Scientist: The target is the cobalt-zinc-cadmium resistance protein CzcD from Luteococcus, possibly just one domain: MTTELPLANQSGGCGCGHEHEIEVPTLVAGQIPHAVRHGAIIGALGQLPSGGRMDLVAPHVPTPLLDQIEQLFPGVYSTQVIDPTPQAYRIRFTKA

The starting nanobody, numbered sequentially, is: QVQLVESGGGLVQPGGSLRLSCAASGFSISDYFIGWYRQAPGKQRELVARFGSDGSTYYADSVKGRFTISGDNAKNTVYLQMNSLKPEDTAVYYCNAESIILRPGGRQDVYWGQGTQVTVSS

Predicted complex (target, then binder):
């Protein structure tokens, strides 16, 4: 499996044997081993095309990660809260 | 200037109902998640209900089926309908606004109202 597969082709939005519309790919931060967590998320963001989106589920707004992303890629990603459910904040990235 | 003003609190008997209002000025509620938190004496503040601009709602397990949050964009106001009230619902209820869009570095705009007392006692 190559790392070049687009996140937008993940089957996480439909597993029923027919293809629904492309859903925003979603990562759950707590399910990524801590040792590789930031790198995995940053690598996934890098796979997005211009205008592409990815969601991250985290217990709260992950400010250290978001700060690192802005330092590494100034002005490339914008973020918004899609769902501020306690323990399961959903943060949406959009790539410029 | 941003302002959130709560109203509708008061004293009510168990089983009764109250409707809280949160009137926002200085911003559009459509740009924020608007929530109700409560804090009983000696307890931590807890999220009770939240309303998103897409119409999504969240309720704490302790209030599901009894409380309903709704919004009126024309009045820039969010409501919490509280039915079947119990003594454990006694608390100061706070309106809260959290911005949907994050500033660079993950910085979120957060605003709080002054609180309104709800007391459920026979």
């Amino acid at each position: 499996m190559t790392t070049e597969l687009p996140l937008a082709n993940q089957s996480g939005g439909c597993g029923c044997g027919h293809e629904h519309e492309i859903e925003v790919p979603t990562l759950v931060a707590g399910q990524i081993p801590h040792a590789v967590r930031h790198g995995a998320i940053i690598g996934a963001l890098g796979q997005l095309p211009s205008g592409g989106r990815m969601d991250l589920v985290a217990p709260h707004v992950p400010t250290p990660l978001l700060d690192q992303i802005e330092q590494l890629f100034p002005g490339v990603y914008s973020t918004q809260v899609i769902d501020p459910t306690p323990q399961a904040y959903r943060i949406r990235f959009t790539k410029a | 200037q941003v302002q959130l003003v709560e109203s509708g609190g008061g004293l009510v008997q168990p089983g009764g109902s109250l409707r809280l209002s949160c009137a926002a000025s200085g911003f559009s509620i459509s740009d924020y998640f608007i929530g109700w938190y409560r804090q009983a004496p000696g307890k931590q503040r807890e999220l009770v209900a939240r309303f998103g601009s897409d119409g999504s709602t969240y309720y704490a397990d302790s209030v599901k089926g009894r409380f309903t949050i709704s919004g009126d964009n024309a009045k820039n106001t969010v409501y919490l309908q509280m039915n079947s009230l119990k003594p454990e619902d006694t608390a100061v209820y706070y309106c809260n606004a959290e911005s949907i869009i994050l500033r660079p570095g993950g910085r979120q705009d957060v605003y709080w109202g002054q609180g309104t007392q709800v007391t459920v006692s026979s």

Colleague: Every structure and binding outcome here is computed, not measured.

Scientist: The nanobody's Ile100, in CDR3, makes a backbone-to-backbone hydrogen bond with target Val81. Would you keep the isoleucine 100 to valine variant or drop it?

Colleague: Either way; predicted binding is about the same. Valine retains the bond and is similarly branched, so the missing carbon seems to matter little here. The starting design remains the current lead.

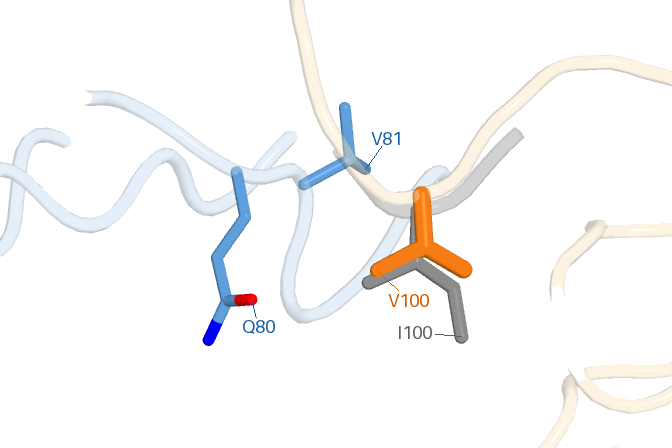
Isoleucine 100 to valine near target Gln80 and Val81, with the old side chain gray, the new one orange and target residues blue. Throughout, dashed lines are the polar contacts of just the one model drawn; the text counts only contacts that most of the models share.

Scientist: Phe33, in CDR1, rests against target Val81 and Pro84, while Ser99, in CDR3, grazes Val81. Is binding enhanced by phenylalanine 33 to asparagine with serine 99 to threonine?

Colleague: No, the prediction is diminished, and no reliable bound arrangement emerges. Losing an aromatic ring against nonpolar residues could explain it, but the edits can't be separated.

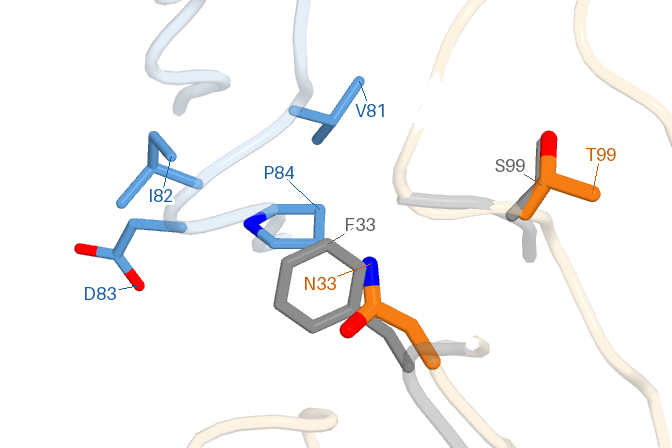
Phenylalanine 33 to asparagine and serine 99 to threonine, with target Val81 through Pro84.

Scientist: In CDR3, Glu98 hydrogen-bonds to target Tyr89, and Leu102 lies against target Thr79 and Val81, pairing backbones with Thr79. How does binding shift, if at all, with glutamate 98 to lysine plus leucine 102 to asparagine?

Colleague: It shifts downward in the model, which finds no convincing complex. One edit removes a hydrogen-bond acceptor and the other a hydrophobic side chain; either could be responsible.

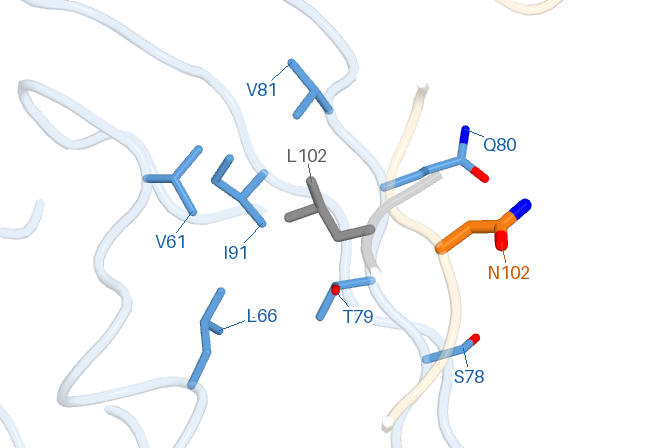
Leucine 102 to asparagine, overlaid on the earlier pose near target Val61, Thr79 and Val81.

Scientist: Back to Phe33, against target Val81 and Pro84. Should phenylalanine 33 to tryptophan be avoided?

Colleague: No, it boosts predicted binding and enters the current lead. Trp33 covers target Val81, Ile82, Asp83 and Pro84 and hydrogen-bonds to the Val81 backbone. The larger ring and its NH donor probably both help.

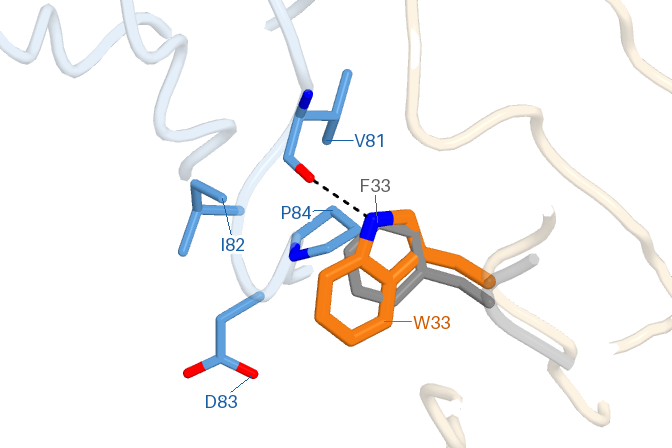
Phenylalanine 33 to tryptophan beside target Val81, Ile82, Asp83 and Pro84.

Scientist: In the current lead's CDR3, Ile101 brushes target Thr79 and Gln80, and Gly105 skims the target helix at Thr63, Leu66, Asp67 and Glu70. Would you keep isoleucine 101 to arginine with glycine 105 to asparagine?

Colleague: Keep both; computed binding improves greatly, making this the current lead. Arg101 settles against Gln80, while Asn105 only skims the helix. Their neighbors gain too: Ile100 meets target Gln80, Leu102 reaches target Val61, and the Gly106 backbone hydrogen-bonds to target Thr63. The whole loop seems better seated, though this variant can't apportion credit.

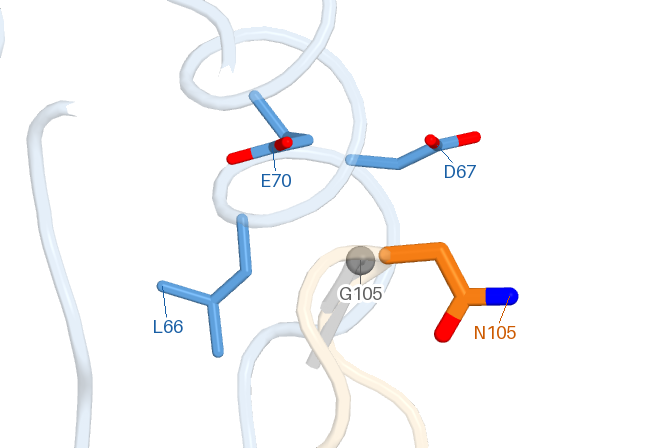
Glycine 105 to asparagine near target Leu66, Asp67 and Glu70.

Scientist: Leu102 now nestles against target Val61, Thr79 and Val81. Is binding enhanced by leucine 102 to glutamate?

Colleague: No, it is predicted to be sharply diminished, with no dependable docking. Burying a charge in that largely nonpolar patch is probably costly.

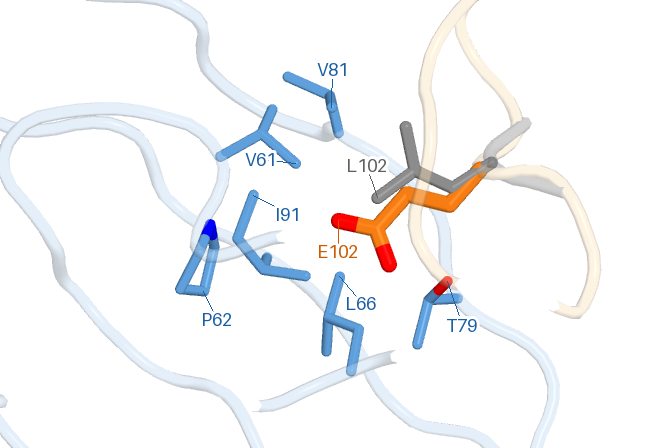
Leucine 102 to glutamate, overlaid on the earlier pose near target Val61, Thr79 and Val81.

Scientist: Trp33 spans target Val81 through Pro84 and bonds to the Val81 backbone. How does binding shift with tryptophan 33 to alanine?

Colleague: Steeply downward, by prediction, and the nanobody's placement becomes uncertain. A methyl group offers neither the broad surface nor the donor, which suggests this position is an anchor.

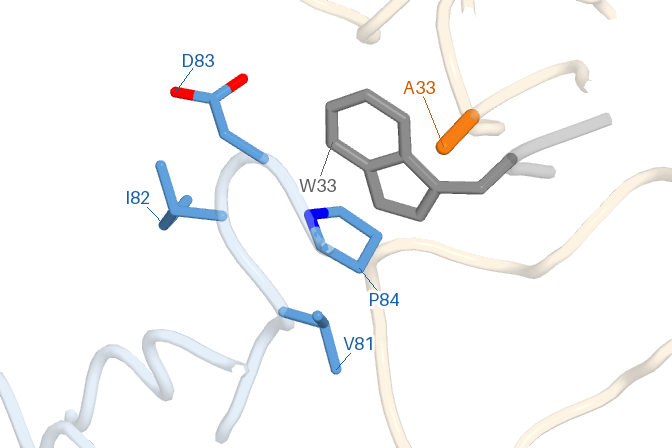
Tryptophan 33 to alanine beside target Val81 through Pro84.

Scientist: Ile100 now leans on target Gln80 besides pairing with Val81. Should isoleucine 100 to leucine be avoided?

Colleague: Yes, modelled binding drops heavily. The backbone bond survives, but the Gln80 packing goes. Isoleucine and valine branch at the beta carbon, which favors an extended strand, and leucine doesn't. That may matter, though valine was assessed in the starting design.

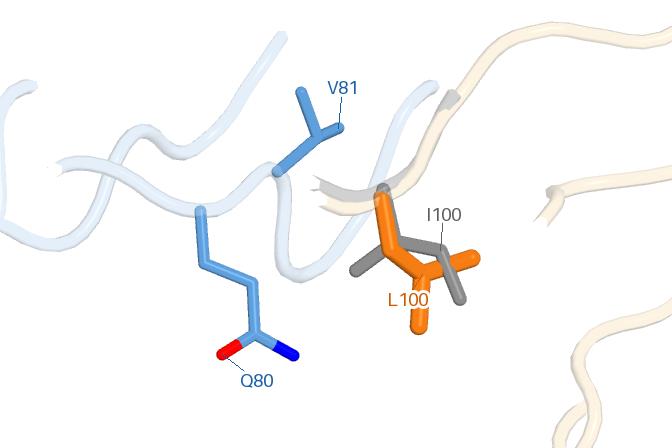
Isoleucine 100 to leucine near target Gln80 and Val81.

Scientist: Gly106, in CDR3, hydrogen-bonds through its backbone to target Thr63. Would you keep glycine 106 to lysine or drop it?

Colleague: Drop it; predicted binding suffers badly. The Thr63 bond disappears and Lys106 merely grazes target Asp67, although Leu102 gains a backbone bond to target Thr79. Glycine's smallness or flexibility may be what lets the loop approach Thr63.

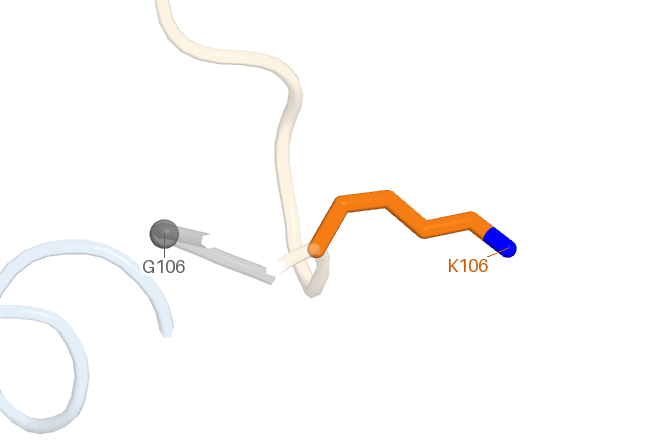
Glycine 106 to lysine, with the old binder overlaid on the new pose and no target residue near enough to draw.

Scientist: Take Trp33 again, lying along target Val81 through Pro84. Is binding enhanced by reverting tryptophan 33 to phenylalanine?

Colleague: No, it is greatly diminished in the prediction. Phe33 touches Val81 and Pro84 but loses Ile82, Asp83 and the hydrogen bond. An aromatic ring alone apparently can't match the indole.

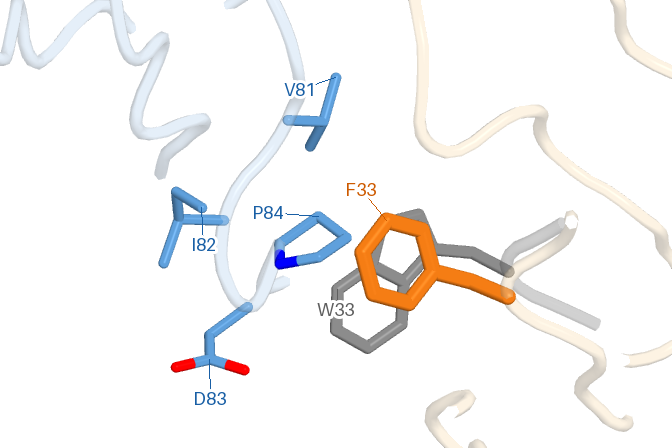
Tryptophan 33 to phenylalanine beside target Val81 through Pro84.

Scientist: Ser56, in CDR2, has no consistent contact with the target. How does binding shift with serine 56 to tyrosine?

Colleague: It shifts upward in the model, and this becomes the current lead. Tyr56 lies against target Asp83 and hydrogen-bonds to the backbone of Asp83 and Pro84. Tyrosine likely carries a hydroxyl to a loop that serine is too short to reach.

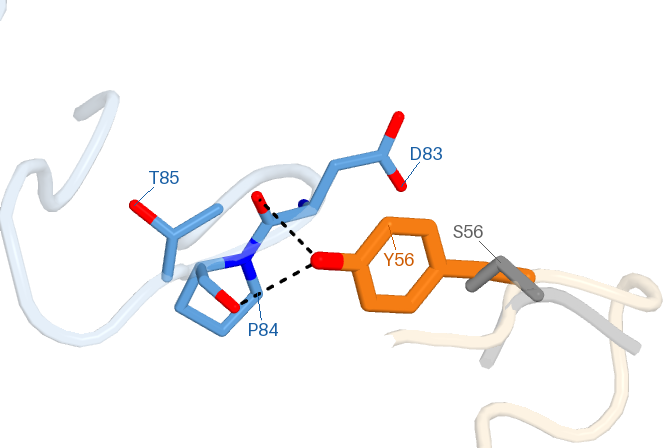
Serine 56 to tyrosine near target Asp83, Pro84 and Thr85.

Scientist: In the current lead, Leu102 touches target Ile91 as well as Val61, Thr79 and Val81. Should leucine 102 to glutamine be avoided?

Colleague: Yes, predicted binding drops sharply, leaving no credible complex. Glutamine is neutral, so charge alone is unlikely to explain the glutamate result. The patch seems to want a hydrophobic partner.

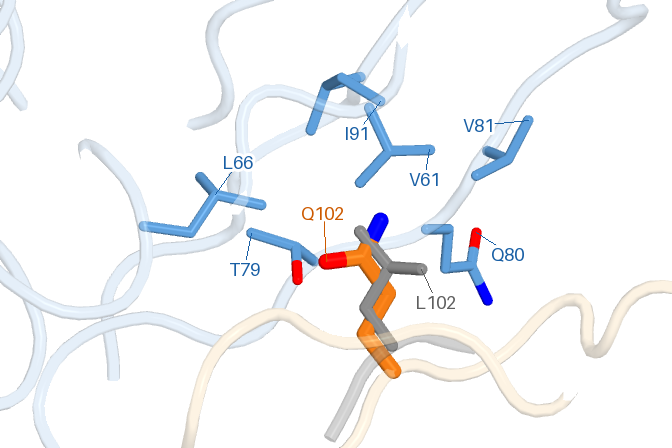
Leucine 102 to glutamine, overlaid on the earlier pose near target Val61, Val81 and Ile91.

Scientist: Tyr56 holds target Asp83 and Pro84, and Leu102 occupies that patch. Would you keep tyrosine 56 to glycine with leucine 102 to arginine?

Colleague: Drop it; computed binding suffers severely, and no binding mode is trustworthy. Arginine fits the pattern of polar residues faring poorly at 102, but losing the tyrosine's contacts may contribute too.

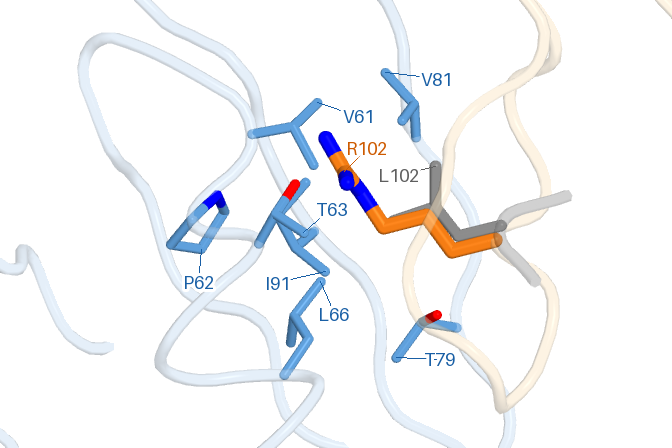
Leucine 102 to arginine, overlaid on the earlier pose near target Val61, Val81 and Ile91.

Scientist: Asn105 makes only glancing contact with target Thr63, Leu66 and Asp67. Is binding enhanced by reverting asparagine 105 to glycine?

Colleague: No, predicted binding is diminished. Gly105 skims the same residues plus target Glu70, so contacts don't explain it. Asparagine does seem to contribute here, perhaps by steadying the loop.

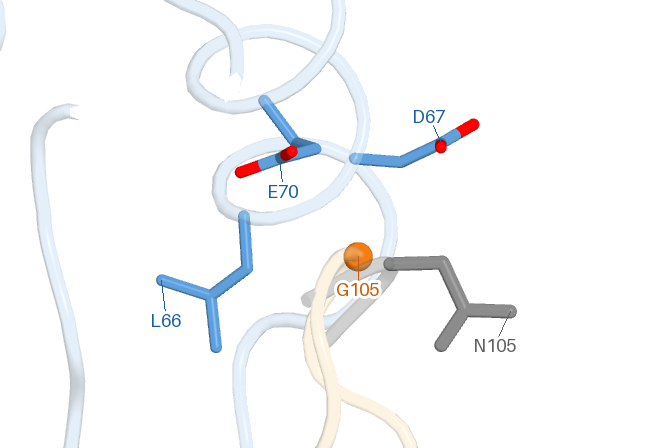
Asparagine 105 to glycine near target Leu66, Asp67 and Glu70.

Scientist: Gly106 still has its backbone bond to target Thr63. How does binding shift with glycine 106 to leucine?

Colleague: Far downward, according to the model. Leu106 presses against target Leu66, Ile69 and Glu70, but the Thr63 bond goes, and Leu102 loses target Val61, Val81 and Ile91. As with lysine, a bulky side chain seems to reposition the loop, and the new contacts don't compensate.

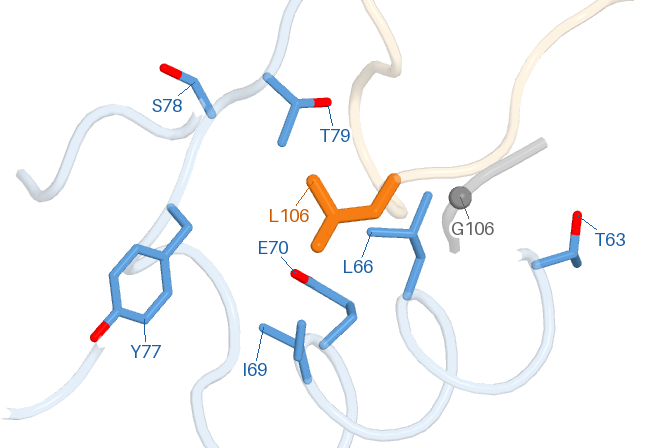
Glycine 106 to leucine near target Thr63, Leu66, Ile69 and Glu70.

Scientist: Asp54, in CDR2, sits near the like charge of target Asp83, and Ile100 contacts target Gln80 and Val81. Should aspartate 54 to glycine with isoleucine 100 to glutamate be avoided?

Colleague: Yes, expected binding drops steeply. Gly54 removes the like-charge pairing and makes no lasting contact. Glu100 keeps the backbone bond but, like leucine, loses Gln80. Tyr56 also loses its hydrogen bonds to target Asp83 and Pro84, perhaps because glycine loosens CDR2. Neither edit can be blamed alone.

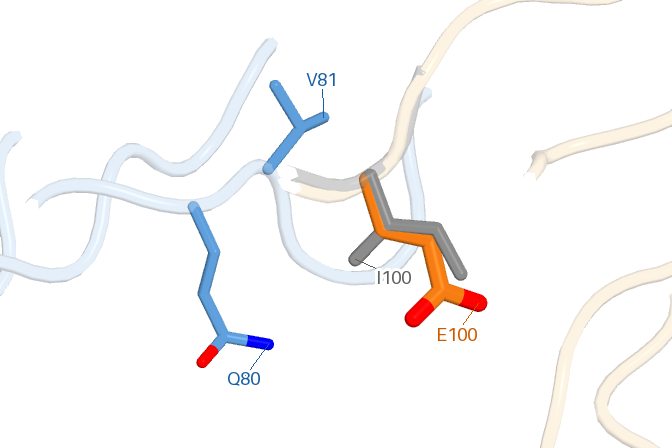
Isoleucine 100 to glutamate near target Gln80 and Val81.

Scientist: Tyr58, in CDR2, rests on target Thr85 and Pro86, while Asn105 skims the target helix. Would you keep tyrosine 58 to valine with asparagine 105 to leucine?

Colleague: Drop it; predicted binding suffers greatly, with no well-defined complex. Valine lacks the flat ring that suits a proline, and leucine may disturb CDR3, but their shares are unknown.

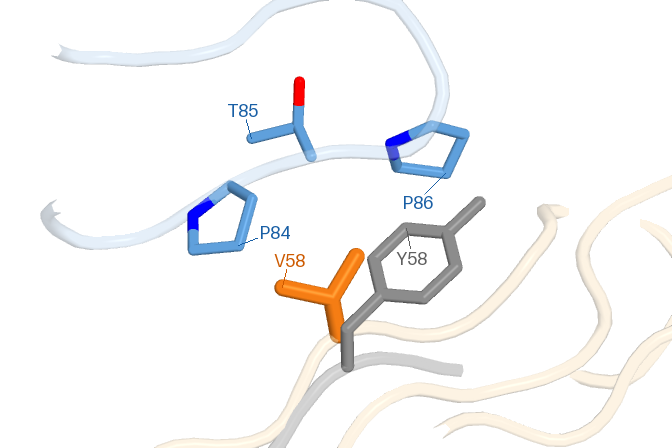
Tyrosine 58 to valine near target Pro84, Thr85 and Pro86.

Scientist: Which design comes out best overall?

Colleague: The current lead, carrying Trp33, Tyr56, Arg101 and Asn105. It is predicted to bind far better than the start, with a confidently modelled interface.

Its sequence is: QVQLVESGGGLVQPGGSLRLSCAASGFSISDYWIGWYRQAPGKQRELVARFGSDGYTYYADSVKGRFTISGDNAKNTVYLQMNSLKPEDTAVYYCNAESIRLRPNGRQDVYWGQGTQVTVSS

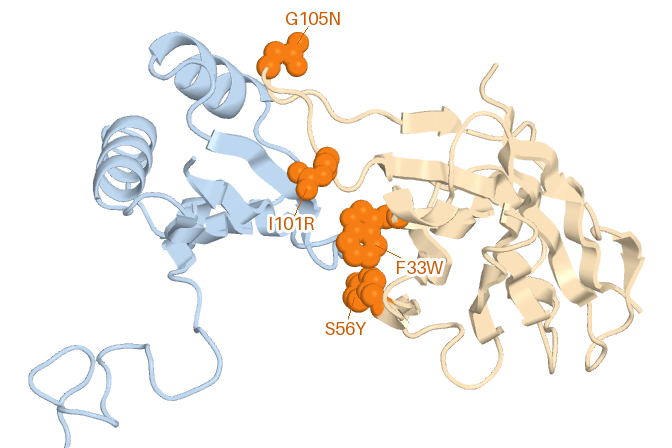
The final complex, with the target pale blue, the binder pale orange and side chains that differ from the start as orange spheres.

Scientist: So what does this target want from a binder?

Colleague: The predictions favor a CDR3 paired with the target strand at Thr79 and Val81. That means isoleucine at binder position 100, hydrophobic leucine at 102 against target Val61, Val81 and Ile91, and glycine at 106 to approach target Thr63. Asparagine beats glycine at 105, while Arg101's own contribution is unresolved.

Along target Val81 through Pro84, they favor aromatic side chains that also hydrogen-bond to the backbone: the binder's Trp33 and Tyr56. Binder Arg50 engages target Pro84, binder Tyr58 and framework Leu47 cover target Pro86, binder Glu98 bonds to target Tyr89, and binder Pro104 meets target Glu70, though none of these is tested alone.

On the binder, the predictions argue against smaller residues at 33, polar or charged ones at 102, bulk at 106, and even the seemingly mild swap to leucine at 100.